# Side-chain replacements in a minibinder for a Knr4/Smi1-like protein

The target was a bacterial Knr4/Smi1-like domain-containing protein, possibly a single domain of it.

Target sequence: MEWKLLDAGSIYKGFEYPKELLKIVHLGLTDFDFWYLMDYEQAAWRIKGLQERYPDRKLVPFARRGDNDDIVCFDIDKGGRVQKIHDFASSGWEQRKDYDSFWDWFREAIDEMIEEGEYDEI

Its site combined a helical stretch around Lys23, the loop from Gly28 to Asp33, and a mostly helical surface from Trp103 to Ile122. The binder was a helical protein of 90 residues.

Starting binder: MEEEEEVEEGKKEFKDEDNKILFEILFRVFNRLFKGNKPFSLEDLFEFFLNPKGRKVFNRSSKLRKIFKLFFRVLESEHEKEEEEEERRR

All structures and binding changes came from a model's assessment of each variant's predicted interface, not from measurement. Each candidate made replacements in the best design so far and was compared with it.

## 1. Binder position 16

Asparagine in place of Asp16 was predicted to weaken binding greatly. This loop aspartate had formed a salt bridge with target Lys23, and without it the model could not place the binder reliably. Asparagine is similar in size but neutral, so the charge probably mattered.

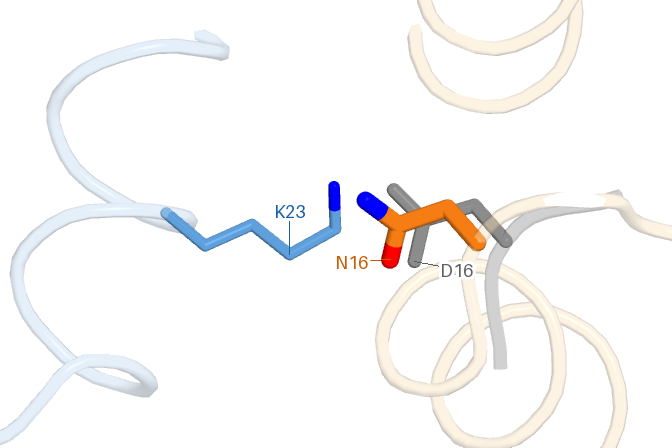
Asparagine in place of Asp16 near target Lys23, with the old side chain gray, the new one orange and the target blue. The close-ups each come from a single predicted structure, whose polar contacts are dashed; some don't hold up in repeat predictions, and the text doesn't count them.

## 2. Binder position 66

With isoleucine in place of Lys66, predicted affinity fell. The helix 5 lysine had lain against target Asp31 and Met113 and formed salt bridges with Asp31 and Asp33. Isoleucine kept only Met113, and the binder shifted. Binder Lys63 picked up Asp33, apparently without making up for the loss.

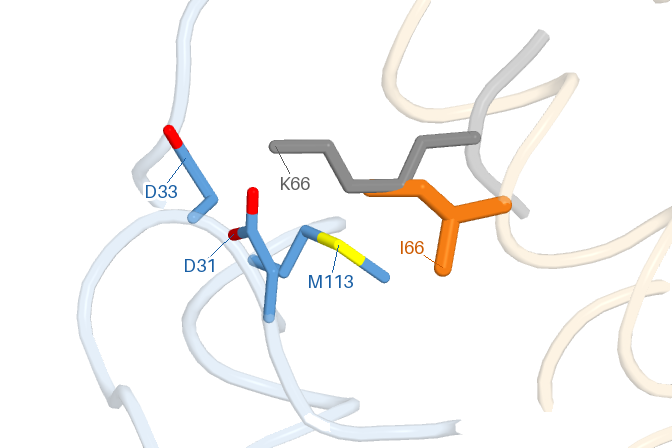
Isoleucine in place of Lys66, with target Asp31, Asp33 and Met113.

## 3. Binder position 29

Leucine in place of Val29 made the binder far less likely to bind, by the model. Valine had rested on target Ile110 and Ile114 from helix 2, whereas the candidate had no dependable placement. Leucine is also hydrophobic, so its extra length may have crowded the helices.

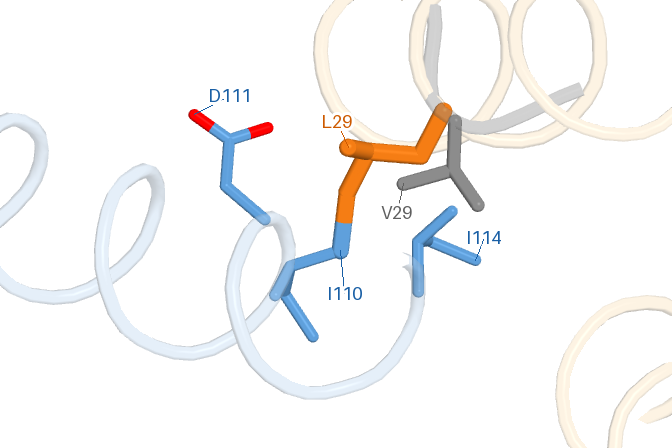
Leucine in place of Val29, with target Ile110, Asp111 and Ile114.

## 4. Binder position 34

Isoleucine in place of Phe34 underperformed in silico. The ring had leaned on target Tyr119, but isoleucine made no lasting contact, and helix 2 also lost packing against target Arg107 and Ile110. The shorter, branched side chain probably lacked the necessary reach.

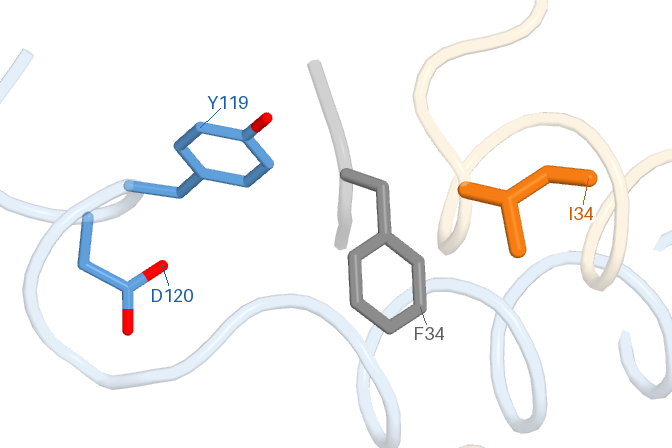
Isoleucine in place of Phe34, with target Tyr119 and Asp120.

## 5. Binder position 74

Predicted binding was much weaker with alanine in place of Val74, and the binder's position became uncertain. Valine, in helix 5, had only grazed target Leu27 and Leu29. Such light contact did not explain the result, though valine may have supported the binder's own fold.

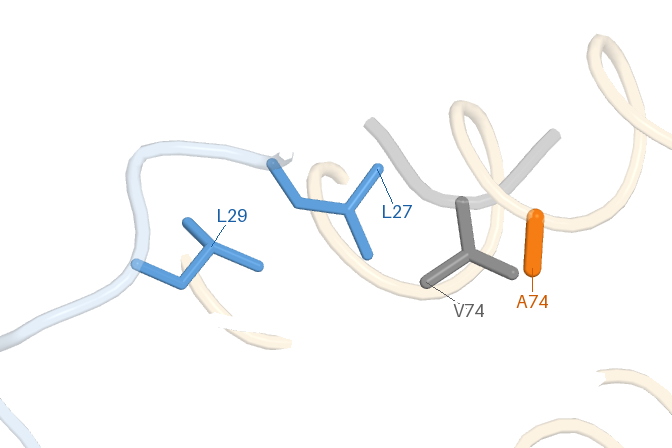
Alanine in place of Val74, with target Leu27 and Leu29.

## 6. Binder positions 26, 48 and 74

This candidate combined phenylalanine in place of Leu26, leucine in place of Phe48 and tyrosine in place of Val74. Predicted affinity fell sharply. Leu26 had met target Ile110, Phe48 had met Ile122, and Val74 had brushed Leu27 and Leu29. No trustworthy complex emerged. The new rings may have caused crowding, but no single replacement could be blamed.

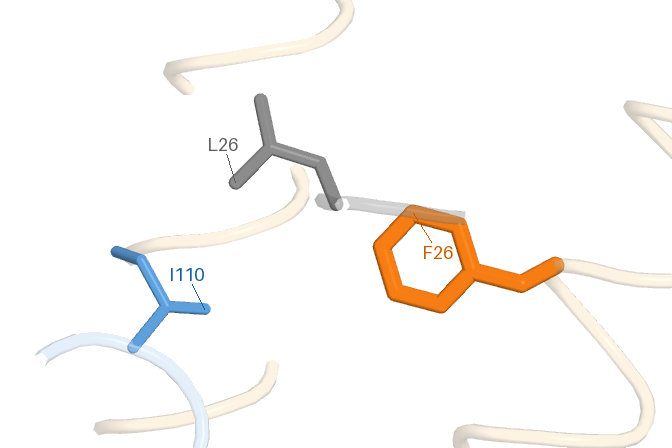
Phenylalanine in place of Leu26 near target Ile110, with the variant laid onto the earlier design's pose.

## 7. Binder position 22

Tyrosine in place of Leu22 underperformed by a wide margin in silico. The helix 2 leucine had nestled among target Lys23, Trp103 and Phe106, and the model found no convincing arrangement with tyrosine. A bulky ring with a polar hydroxyl probably fitted poorly in this largely hydrophobic space.

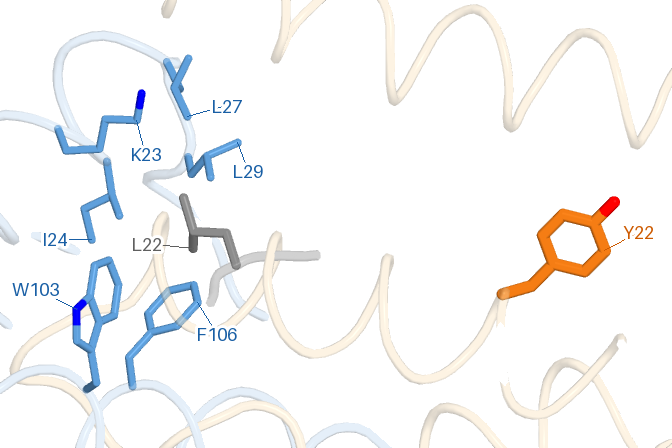
Tyrosine in place of Leu22, laid onto the earlier design's pose, with target residues including Lys23, Trp103 and Phe106.

## 8. Binder positions 21, 29 and 70

Valine in place of Ile21, alanine in place of Val29 and tyrosine in place of Leu70 were together predicted to strengthen binding. Val21 kept the contact with target Trp103, while Ala29 kept Ile114 but gave up Ile110. Tyr70 preserved the packing on target Leu29 and Phe32 and added a hydrogen bond to the backbone of Asp31.

That bond may have helped offset backbone hydrogen bonds lost to target Gly117 and Glu118, but no replacement was tested alone. All three were carried forward.

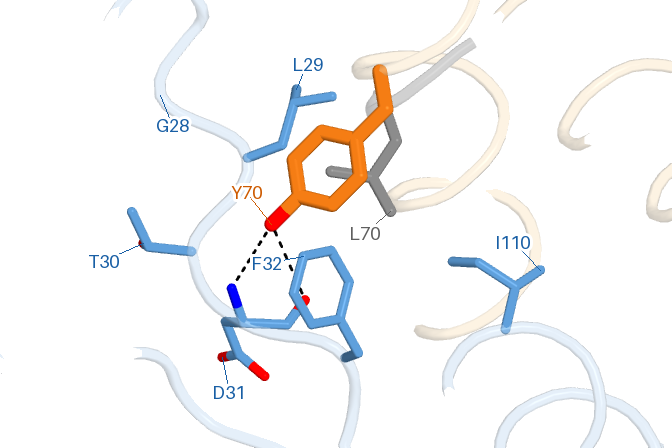
Tyrosine in place of Leu70, with target Gly28 through Phe32 and Ile110.

## 9. Binder position 19

Phenylalanine in place of Asn19 lowered predicted affinity. Asparagine, in helix 2, had hydrogen-bonded to target Lys23, which the ring could only rest against. Binder Leu22 and Ser77 also lost touch with that lysine, suggesting that the replacement disturbed its whole set of partners.

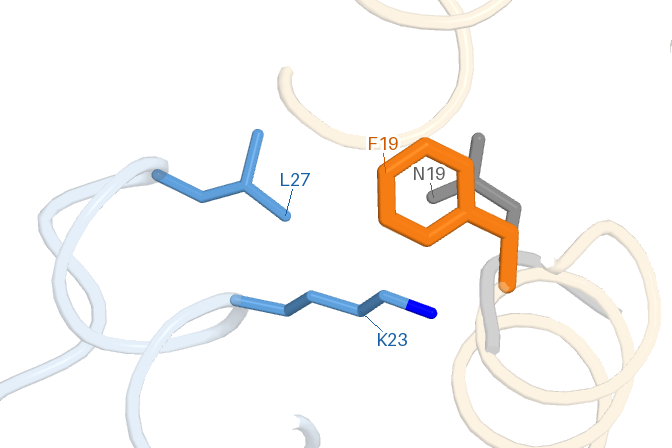
Phenylalanine in place of Asn19, with target Lys23 and Leu27.

## 10. Binder position 77

Glutamate in place of Ser77 left predicted binding about the same. Serine's hydrogen bond to target Lys23 became a salt bridge, and glutamate also hydrogen-bonded to His26 and lay against Leu27. Binder Lys81, however, now sat near Lys23, and repulsion may have cancelled the gain. Serine stayed.

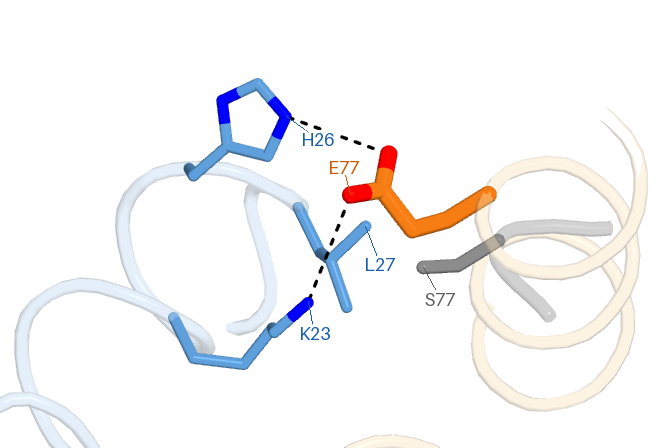
Glutamate in place of Ser77, with target Lys23, His26 and Leu27.

## 11. Binder position 50

Asparagine in place of Leu50 made no real difference in silico and was not kept. Neither residue made persistent contact with the target from helix 3, which probably explained the tolerance for a polar side chain.

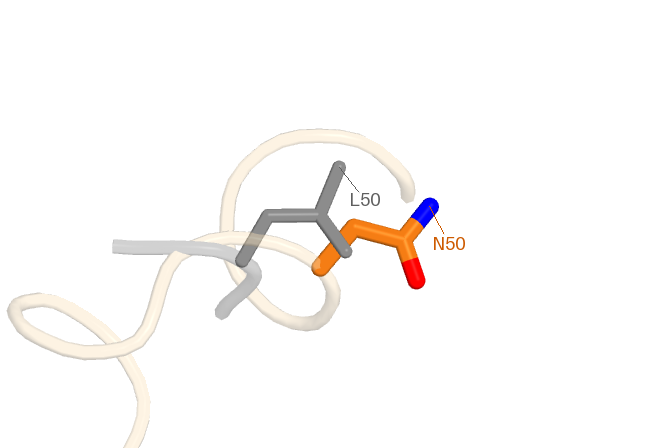
Asparagine in place of Leu50, with no target residue close enough to draw.

## 12. Binder position 35

Predicted affinity held steady with leucine in place of Lys35. The loop lysine had only skimmed target Tyr119, and leucine made no stable contact, so little seemed to be at stake. Lysine was retained.

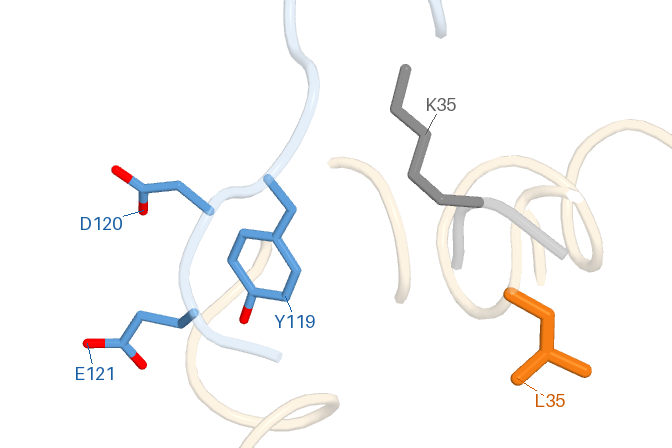
Leucine in place of Lys35, with target Tyr119, Asp120 and Glu121.

## 13. Binder position 58

Isoleucine in place of Phe58 outperformed the best design so far in silico and was carried forward. Neither side chain consistently touched the target from helix 4, so contacts offered no explanation. Packing within the binder may have changed.

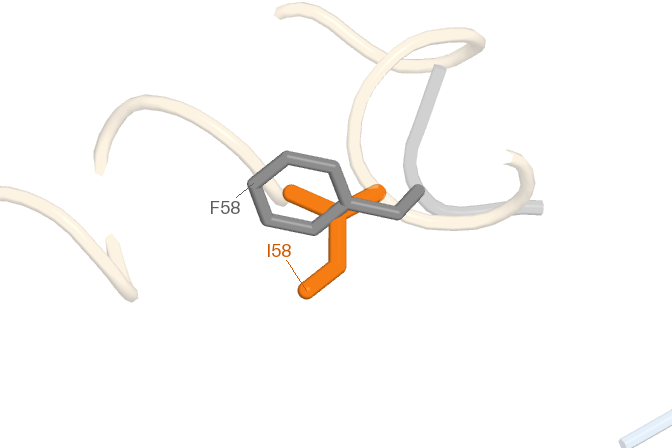
Isoleucine in place of Phe58, with no target residue close enough to draw.

## 14. Binder position 32

With lysine in place of Arg32, predicted affinity rose, and the replacement was kept. Like arginine, lysine formed a salt bridge with target Asp111 and lay against Ile114, while binder Phe48 regained contact with target Ile122. The slimmer charged tip may have let helix 2 and its neighbours settle better.

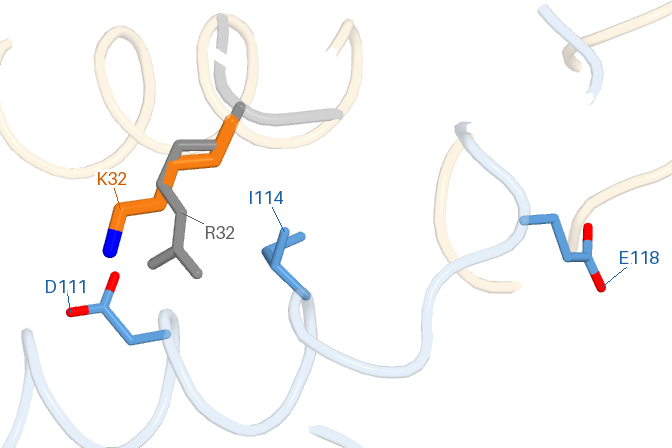
Lysine in place of Arg32, with target Asp111, Ile114 and Glu118.

## 15. Binder positions 18, 61 and 81

Glutamate in place of Asp18, arginine in place of Ser61 and glutamate in place of Lys81 together made binding less likely, by the model. Glu18 kept the salt bridge with target Lys19, Arg61 gained one with Glu121, and position 81 stayed out of steady contact. However, binder Leu22 lost target Lys23, and binder Phe34 lost target Ile122. The lost packing may have outweighed the new charge pair, though the replacements could not be judged separately.

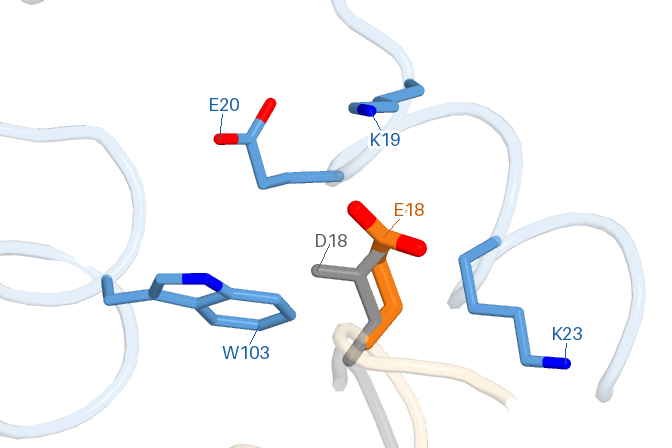
Glutamate in place of Asp18, with target Lys19, Glu20, Lys23 and Trp103.

## 16. Binder position 19

Predicted binding was weaker with leucine in place of Asn19. Like phenylalanine, leucine traded the hydrogen bond to target Lys23 for packing, and binder Leu22 and Ser77 again lost that lysine. The shared result pointed to lost polarity more than to ring size.

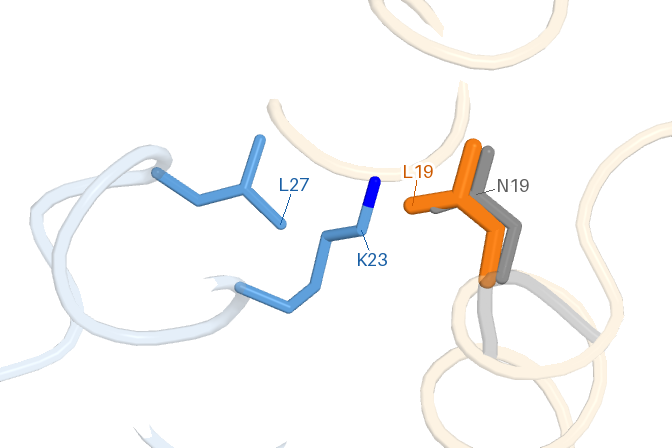
Leucine in place of Asn19, with target Lys23 and Leu27.

## What the target wanted from a binder

Candidate 14 was the best overall, carrying Val21, Ala29, Lys32, Ile58 and Tyr70. Its interface was confidently modelled, and its predicted binding was far stronger than the starting design's.

Final binder: MEEEEEVEEGKKEFKDEDNKVLFEILFRAFNKLFKGNKPFSLEDLFEFFLNPKGRKVINRSSKLRKIFKYFFRVLESEHEKEEEEEERRR

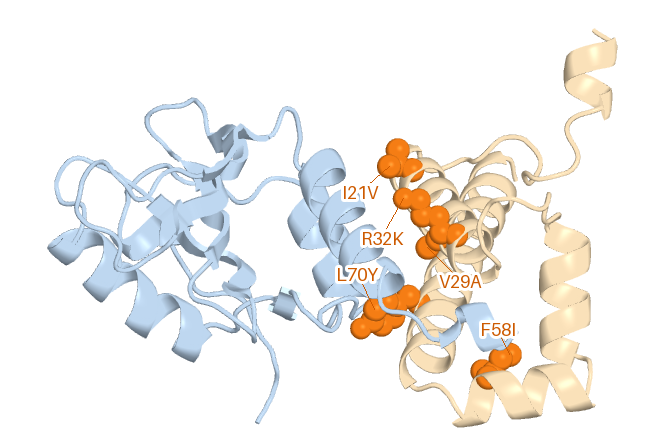
The final complex, with the target pale blue, the binder pale orange and side chains differing from the start as orange spheres.

The predictions favored polar partners around target Lys23, especially a negative charge at binder position 16 and a hydrogen-bonding residue at 19. They favored lysine at binder positions 32 and 66, facing target Asp111 and the Asp31 and Asp33 pair, respectively.

Along the target's hydrophobic strip from Trp103 to Ile114, the best design used modest nonpolar side chains: Val21, Leu22, Ile25, Ala29 and Leu33. Rings served at the edges, with binder Phe34 and Phe48 against target Ile122, and binder Tyr70 against the loop from Leu29 to Phe32. Away from the target, isoleucine was preferred to phenylalanine at binder position 58.

The predictions argued against larger side chains at binder positions 22 and 29, smaller ones at 34 and 74, hydrophobic ones at 19, and removing the charge at 16 or 66. An added salt bridge did not guarantee a predicted gain.